The target is a DUF3489 domain-containing protein from Sphingomonadales.

Target sequence: MTKKTTTKESAPRKKADSKINKVIALMRRKNGASLEEMVQATAWLPHTTHAALSGLRKRGREITRTKSDGVSRYSIVGESK

Starting antibody Fv, with heavy (HC) and light (LC) chains each numbered sequentially: VH: QVQLVESGGGLVQPGRSLRLSCAASGFTFSHNVMHWVRQVPGKGLEWVSGINYDGDITVYADFVKGRFTIARDNAKNSLFLQMNSLRAEDTALYYCAKQVFKEARDTVFMDVWGQGTTVTVSS VL: AIQMTQSPSSLSASVGDRVTITCRTSQTVGKYLNWYQQKPGKAPKLLIYDSSRLYSGVPSRFSGSGYGTDFTLTISSLQPEDFATYFCQQNYSLPLAFGQGTKVEIK

The predicted pose of the binder on its target:
């Protein structure tokens, strides 16, 4: 799908974009992020956090999950496209 | 031992301001979402506000938006609630509470609460 | 915001009674429901999380059940230390919300 759209940001916004970007940044770290880290970093509730991860996957982001000692860690791979 | 101690409550006239503080000890304060919850004497609990672990994301109940500001100073293990334009209906016992994430169930709850600080807004 | 309605608002009971408190939500909260106990002059204490999971140190006479919109807290044999106010709380979506409370008094 081709979209010829100039980014329209007349003023900085610190809403859902800020929280999503924080979660992406956490998952880009070498060791990724646990669900706890994402919840505590965003003040999202667990259900909301799971929905956000699902939304990123639907938008084509590749998120891998590894589990060690009962803790899941999430990593985001590659560049956003 | 985890401990939260609120302070800064008092008697104030409508339209005035108060700043509540919550001193935290016994845990790594900078790892947890924190909340303010209030209780009208003889009535239920009302969630007021929450703040993420480093303080740059804040959330508010609708009845306090534009009037209250939650903040934290992680270097001082302190949580704050700046309350402006106070109204009689803001009269309550104000608690701070620590959010815990329970890994086995992927859920949260408030495991430790302070004893509260009383705010009375009256002419 | 999700409305939380507890029933009854208050009750009187004797030591040894079975007590049942309900919490109904205005929309589904799935499993995301907690129960707190509050004694006079004290802060709330967690009893049940995730609708049915006993918090550490909570006596086994407390149990929770439910899913979606209808939840129950049960005390199988009321003890003197259980006279308190009980609150349900949803953590499915912001804003967080509590029920109005159920006061359990000695008969």
């Amino acid at each position: 799908m081709t979209k010829k759209t100039t980014t329209k940001e007349s003023a900085p916004r610190k809403k859902a974009d800020s929280k999503i970007n924080k979660v992406i940044a956490l998952m880009r770290r070498k060791n990724g992020a646990s669900l706890e880290e994402m919840v505590q970093a965003t003040a999202w509730l667990p259900h909301t956090t799971h929905a956000a991860l699902s939304g990123l996957r639907k938008r084509g982001r590749e998120i891998t999950r590894t589990k060690s000692d009962g803790v899941s860690r999430y990593s985001i791979v590659g560049e956003s496209k | 031992q985890v401990q939260l101690v609120e302070s800064g409550g008092g008697l104030v006239q409508p339209g005035r301001s108060l700043r509540l503080s919550c001193a935290a000890s016994g845990f790594t304060f900078s790892h947890n979402v924190m909340h303010w919850v209030r209780q009208v004497p003889g009535k239920g609990l009302e969630w007021v506000s929450g703040i993420n672990y480093d303080g740059d994301i804040t959330v508010y109940a609708d009845f306090v938006k534009g009037r209250f500001t939650i903040a934290r100073d992680n270097a001082k293990n302190s949580l704050f609630l700046q309350m402006n334009s106070l109204r009689a209906e803001d009269t309550a016992l104000y608690y701070c509470a620590k959010q815990v994430f329970k890994e086995a169930r992927d859920t949260v709850f408030m495991d430790v609460w302070g004893q509260g600080t009383t705010v009375t807004v009256s002419s | 915001a999700i409305q939380m309605t507890q029933s009854p608002s208050s009750l009187s009971a004797s030591v040894g009674d079975r007590v049942t408190i309900t919490c109904r939500t205005s929309q589904t909260v799935g499993k995301y429901l907690n129960w707190y106990q509050q004694k006079p002059g004290k802060a709330p204490k967690l009893l049940i999380y995730d609708s049915s999971r006993l918090y550490s140190g909570v006596p086994s006479r407390f149990s929770g059940s439910g899913y979606g919109t209808d939840f129950t807290l049960t005390i199988s044999s009321l003890q003197p230390e259980d006279f308190a106010t009980y609150f349900c709380q949803q953590n499915y979506s912001l804003p967080l919300a509590f029920g109005q409370g159920t006061k359990v008094e000695i008969k």

All structures and binding changes described here are computational predictions, and none has been observed experimentally.

Introduced into the starting binder, HC E103T with HC A104R is a predicted improvement for binding. In CDR-H3, HC Thr103 only grazes the target's Val71, against which the glutamate packed. HC Arg104 replaces an alanine with no steady contact and reaches a target loop, packing on Asp69 and Gly70 and engaging Asp69 through a salt bridge and a backbone hydrogen bond. Trading a negative charge for a positive one plausibly suits this acidic neighborhood, although the two changes are not separated. This variant becomes the reference.

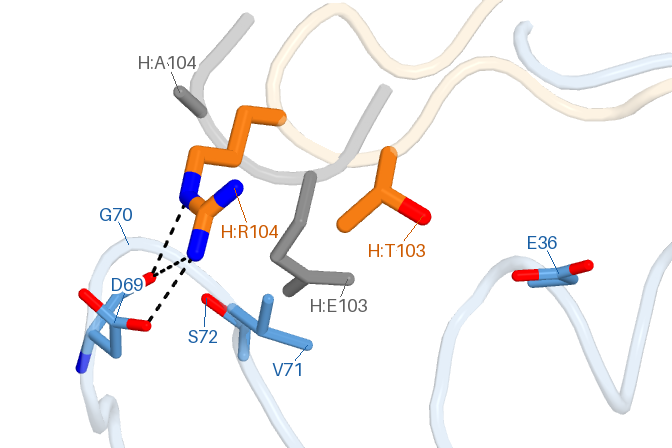
HC E103T and A104R near target Glu36, Asp69, Gly70 and Val71, with old side chains in gray, new ones in orange and target residues in blue. Dashes in these pictures mark polar contacts in a single prediction; the discussion ignores those that don't recur across predictions.

The binder bearing HC T107H and LC L96Y is predicted to engage the target far less tightly than the reference does. HC residue 107 still only brushes target Pro46, and LC Tyr96 in CDR-L3 packs on Leu45 as the leucine did. HC Arg104 loses its salt bridge, and LC Tyr32 leaves Pro46. The bulkier side chains may shift the fit, despite a new hydrogen bond from HC Asp106 to His50.

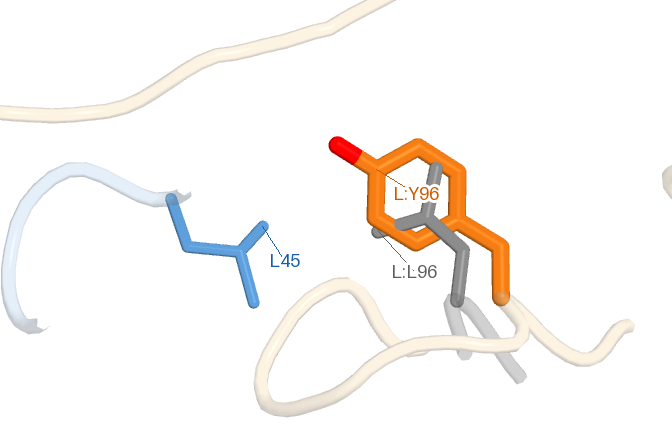
LC L96Y beside target Leu45.

Computed for HC F101D with LC L94K: much weaker binding. HC Phe101 in CDR-H3 lies against Leu35, Glu36 and Val39 of a target helix, whereas aspartate makes little contact and brings a like charge toward Glu36. LC Lys94 keeps the Leu45 contact and adds a hydrogen bond to the Ala43 backbone, so the lost aromatic packing is the likelier cause.

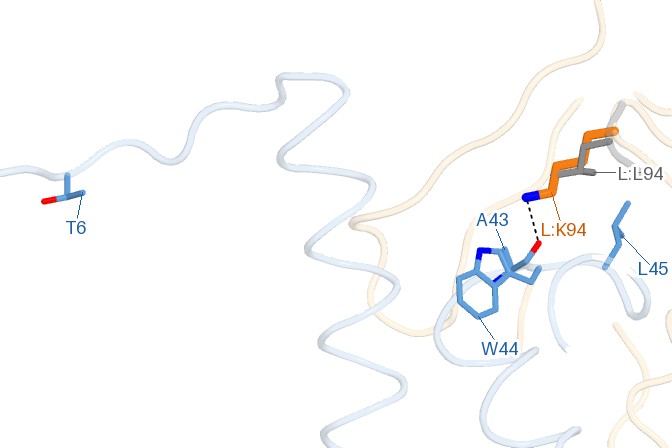
LC L94K with target Ala43, Trp44 and Leu45.

Introduced together, HC H31Y and HC N52P are predicted to be neutral for binding. HC Tyr31 in CDR-H1 gains a backbone hydrogen bond to target Gln40. HC Pro52 in CDR-H2 cannot donate the asparagine's hydrogen bond to the Ala41 backbone, but extends its packing to Ala43. HC Asp56 and HC Arg104 lose their salt bridges. Gains and losses appear to cancel, and the reference is kept.

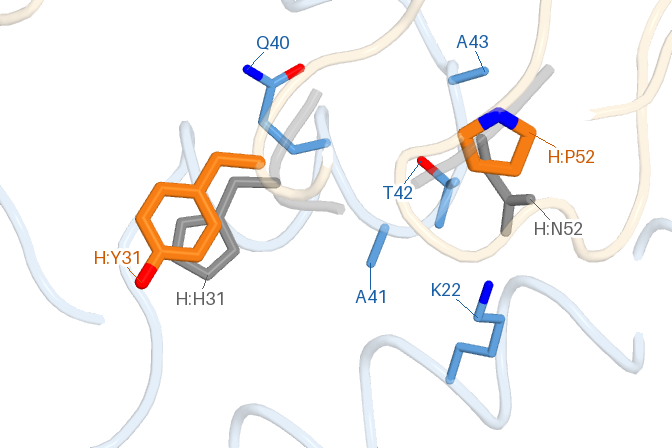
HC N52P and H31Y with target Lys22 and Gln40 to Ala43.

The binder bearing HC I51L and LC L94N is expected to engage the target about as tightly as the reference does. Either side chain at HC 51 scarcely reaches target Ala43. LC Asn94 preserves the packing on Leu45 and hydrogen-bonds to the Ala43 backbone. A polar residue thus seems acceptable here, though without evident benefit.

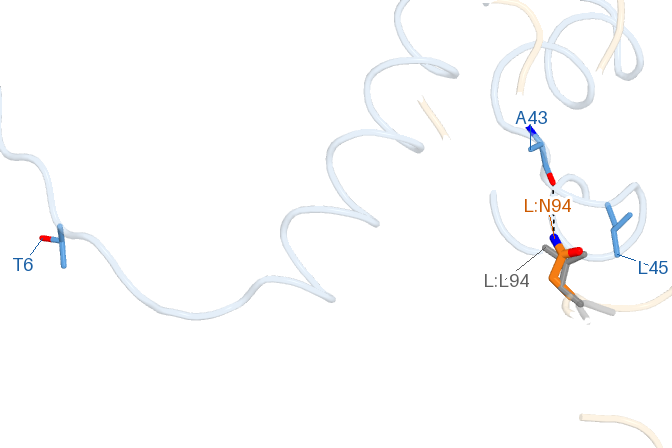
LC L94N with target Thr6, Ala43 and Leu45.

Computed for HC R104H with LC S93I: essentially unaltered binding. HC His104 gives up the interactions with target Asp69, instead packing on Gly70 and hydrogen-bonding to its backbone. LC residue 93 remains at the fringe of Leu45. The Asp69 salt bridge therefore appears dispensable.

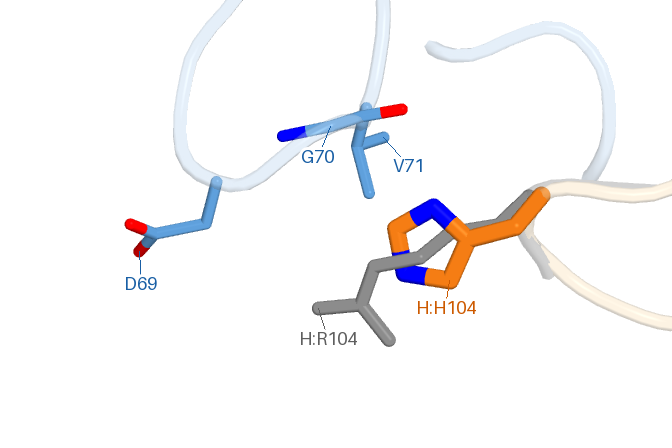
HC R104H with target Asp69, Gly70 and Val71.

Introduced into the reference, HC D54E with LC N91K is a predicted setback. HC Glu54 in CDR-H2 retains the salt bridge to target Lys22. LC Lys91 makes only marginal contact, but nearby LC Tyr92 loses its hydrogen bond to His47 and LC Tyr32 its packing on Pro46. The HC Arg104 salt bridge also goes. A long, charged side chain may unsettle the light chain's contacts.

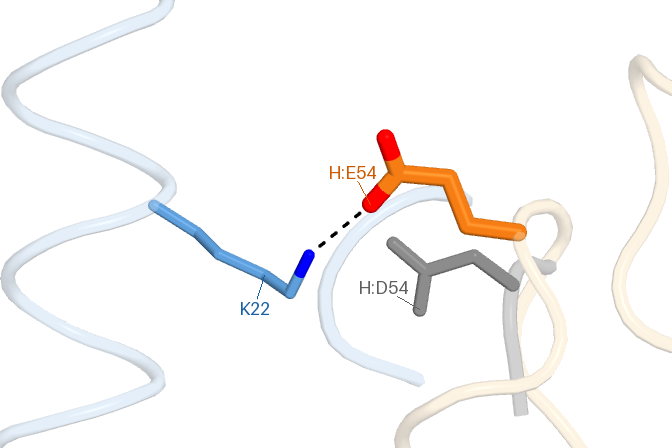
HC D54E beside target Lys22.

The binder bearing LC L94V and LC P95L is modelled as engaging the target far less tightly than the reference does. The shorter LC Val94 all but loses target Leu45, and the contacts of LC Tyr32 with Pro46 and HC Arg104 with the Asp69 carboxylate lapse. Neither residue at LC 95 makes steady contact, but proline here commonly sets the shape of CDR-L3, so its removal may distort the loop.

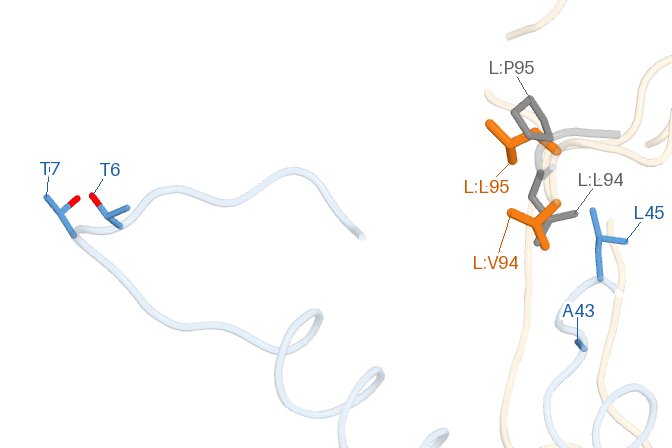
LC L94V and P95L with target Thr6, Thr7, Ala43 and Leu45.

Computed for HC R104T with LC R53T: about the same binding. HC Thr104 has no steady hold on the target's Asp69 or Gly70, and LC residue 53 in CDR-L2 has no steady contact in either form. Since the arginine's contacts vanish at no apparent cost, the earlier gain may owe more to replacing HC Glu103, though this is not tested alone.

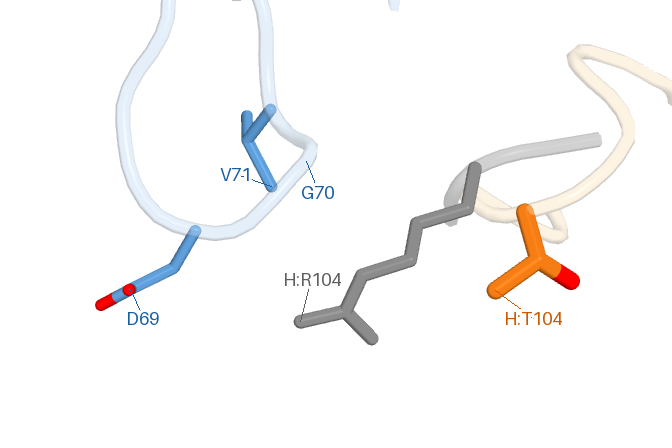
HC R104T with target Asp69, Gly70 and Val71.

Introduced together, HC V59H and HC F101R are a predicted setback for binding. HC His59 in CDR-H2 reaches the target where valine did not, hydrogen-bonding to the backbone of Thr42 and Ala43. HC Arg101 forms a salt bridge with Glu36 and packs on Gln40, but abandons Leu35 and Val39, while LC Tyr32 leaves His47. The new polar contacts apparently do not repay the lost hydrophobic packing.

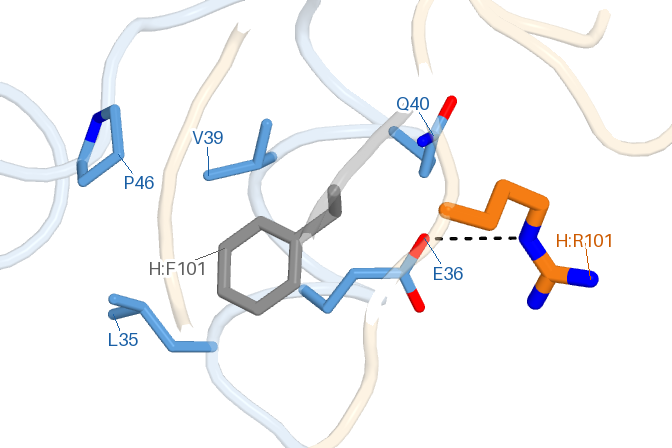
HC F101R with target Leu35, Glu36, Val39, Gln40 and Pro46.

The binder bearing HC F101E and LC L96Y is predicted to engage the target far less tightly than the reference does. No reliable pose emerges, so the new contacts are unknown. Glutamate would put a negative charge by the target's Glu36 and its nonpolar neighbors, but LC Tyr96 also features in an earlier large loss, and either could be responsible.

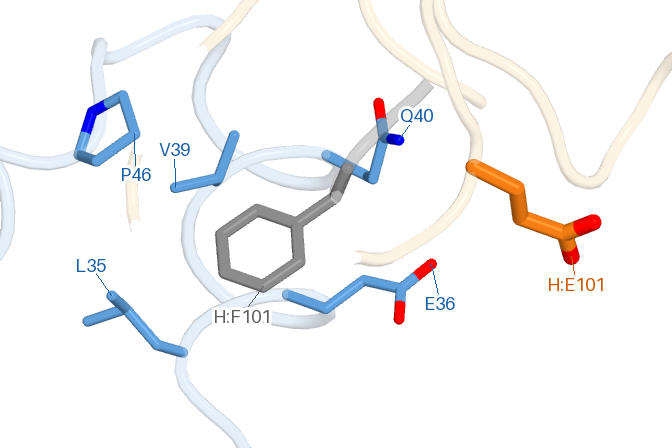
HC F101E overlaid on the reference pose, with target Leu35, Glu36, Val39 and Pro46.

Computed for HC F101T with LC N91F: much weaker binding. HC Thr101 keeps target Glu36 and Val39 but falls short of Leu35. LC Phe91 packs on Leu45, which asparagine only skimmed, yet LC Tyr32 loses His47 and HC Val33 its backbone hydrogen bond to Gln40. Threonine is probably too small to replace the ring, and the added light-chain bulk may contribute.

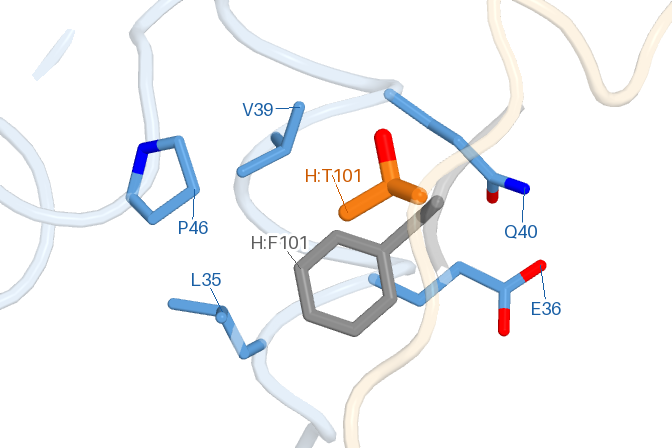
HC F101T with target Leu35, Glu36, Val39, Gln40 and Pro46.

Introduced into the reference, HC T103K with LC P95T is a large predicted setback. HC Thr103 has only slight contact with target Glu36 and Val71, and LC Pro95 has no steady contact. The variant cannot be placed with confidence, so contacts offer no explanation, though a reshaped CDR-L3 is again possible.

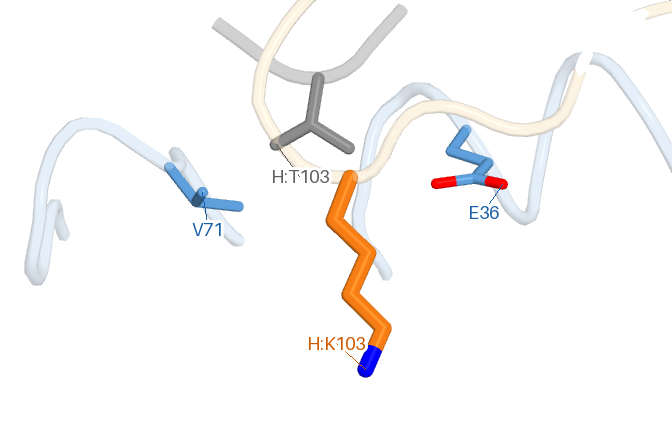
HC T103K overlaid on the reference pose, with target Glu36 and Val71.

The binder bearing HC V33S and LC Y92W is expected to engage the target far less tightly than the reference does. HC Ser33 in CDR-H1 adds hydrogen bonding to target Gln40 but loses the valine's packing on Gln40 and Ala43. LC Trp92 still rests on His47, without the tyrosine's hydrogen bond. Either loss could matter, and the extra polar contacts do not appear to compensate.

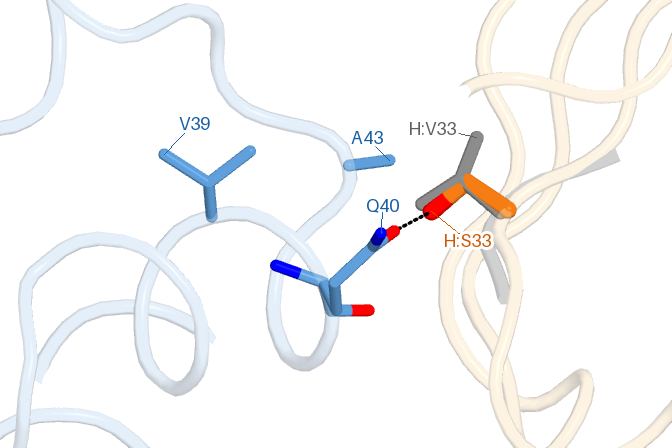
HC V33S with target Val39, Gln40 and Ala43.

Computed for LC Y32F with LC P95R: much weaker binding. LC Phe32 in CDR-L1 keeps target His47 but loses Pro46. LC Arg95 makes no steady contact, yet in the same loop LC Leu96 leaves Leu45 and LC Tyr92 trades its side-chain hydrogen bond to His47 for a backbone one. This fits a structural role for the proline, although the missing hydroxyl may also count.

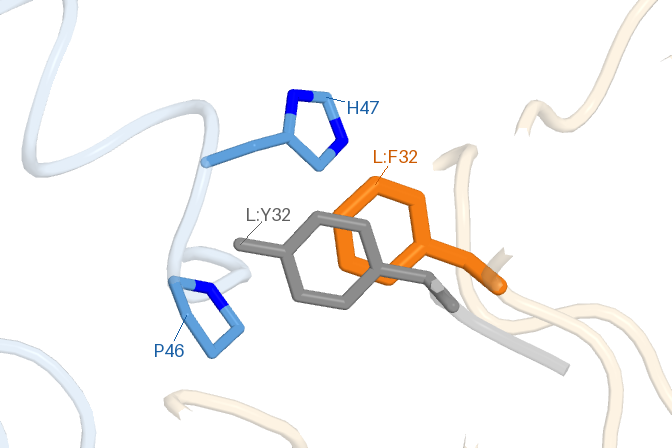
LC Y32F with target Pro46 and His47.

Introduced together, HC V33A and HC F101L are a large predicted setback. Both shrink side chains that pack on the target, the valine on Gln40 and Ala43 and the phenylalanine on Leu35, Glu36 and Val39. The resulting pose is too uncertain to interpret, but nonpolar character without enough bulk may be insufficient.

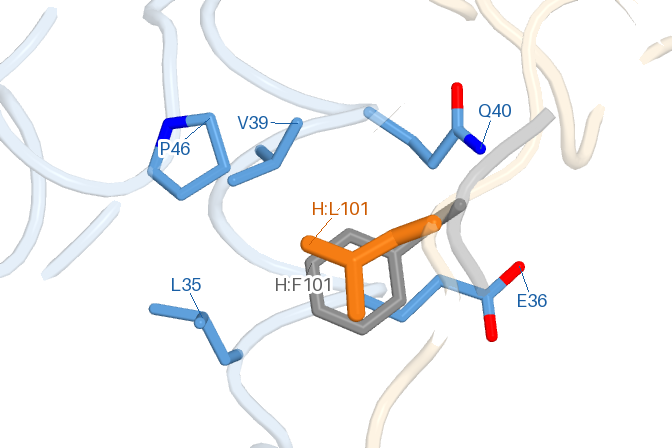
HC F101L with target Leu35, Glu36, Val39, Gln40 and Pro46.

The binder bearing HC V33I and HC Y53I is predicted to engage the target more tightly than the reference does. HC Ile33 keeps the packing on target Gln40 and Ala43 and extends it to Val39. It loses its backbone hydrogen bond to Gln40, while HC His31 gains one. HC Ile53 in CDR-H2 releases Ala41 but retains its packing and backbone hydrogen bond with Gln40. Fuller nonpolar coverage of the helix end plausibly explains the gain, though neither change is isolated. Both are carried forward.

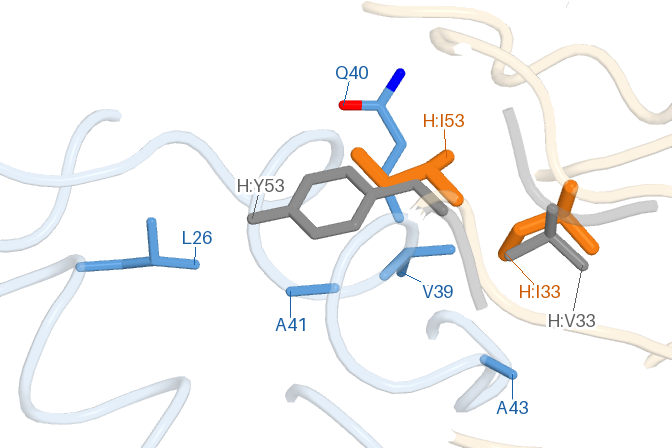
HC V33I and Y53I with target Val39, Gln40, Ala41 and Ala43.

The best design overall carries HC V33I, Y53I, E103T and A104R, has a confidently modelled interface, and is predicted to bind more tightly than the starting Fv.

Final sequence: VH: QVQLVESGGGLVQPGRSLRLSCAASGFTFSHNIMHWVRQVPGKGLEWVSGINIDGDITVYADFVKGRFTIARDNAKNSLFLQMNSLRAEDTALYYCAKQVFKTRRDTVFMDVWGQGTTVTVSS VL: AIQMTQSPSSLSASVGDRVTITCRTSQTVGKYLNWYQQKPGKAPKLLIYDSSRLYSGVPSRFSGSGYGTDFTLTISSLQPEDFATYFCQQNYSLPLAFGQGTKVEIK

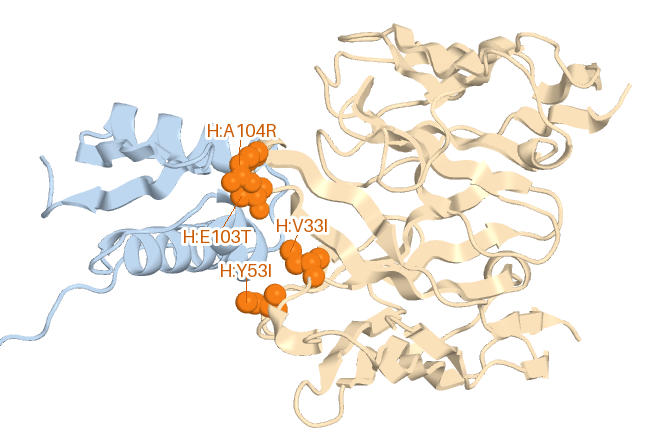
The final complex, with the target in pale blue, the binder in pale orange and side chains that differ from the start as orange spheres.

The predictions favor a binder that covers the target from Leu35 to His47 with well-fitted nonpolar and aromatic side chains. Because changes come in pairs, preferences at single positions remain inferences. The best design places phenylalanine at HC 101 against Leu35, Glu36 and Val39, and isoleucines at HC 33 and 53 around Gln40. LC Leu94 and Leu96 cover Leu45, and LC Tyr32 and Tyr92 meet His47, the latter with a hydrogen bond. HC Asp54 and Asp56 pair with Lys22, beside the packing of HC Ile57. Threonine appears to suit HC 103, whereas HC 104 accepts arginine, histidine or threonine, and LC 94 tolerates asparagine.

The predictions disfavor variants that replace HC Phe101 or LC Pro95, shrink HC 33, or put larger residues at LC 91 or 96. Added hydrogen bonds and salt bridges do not appear to make up for lost packing on this surface.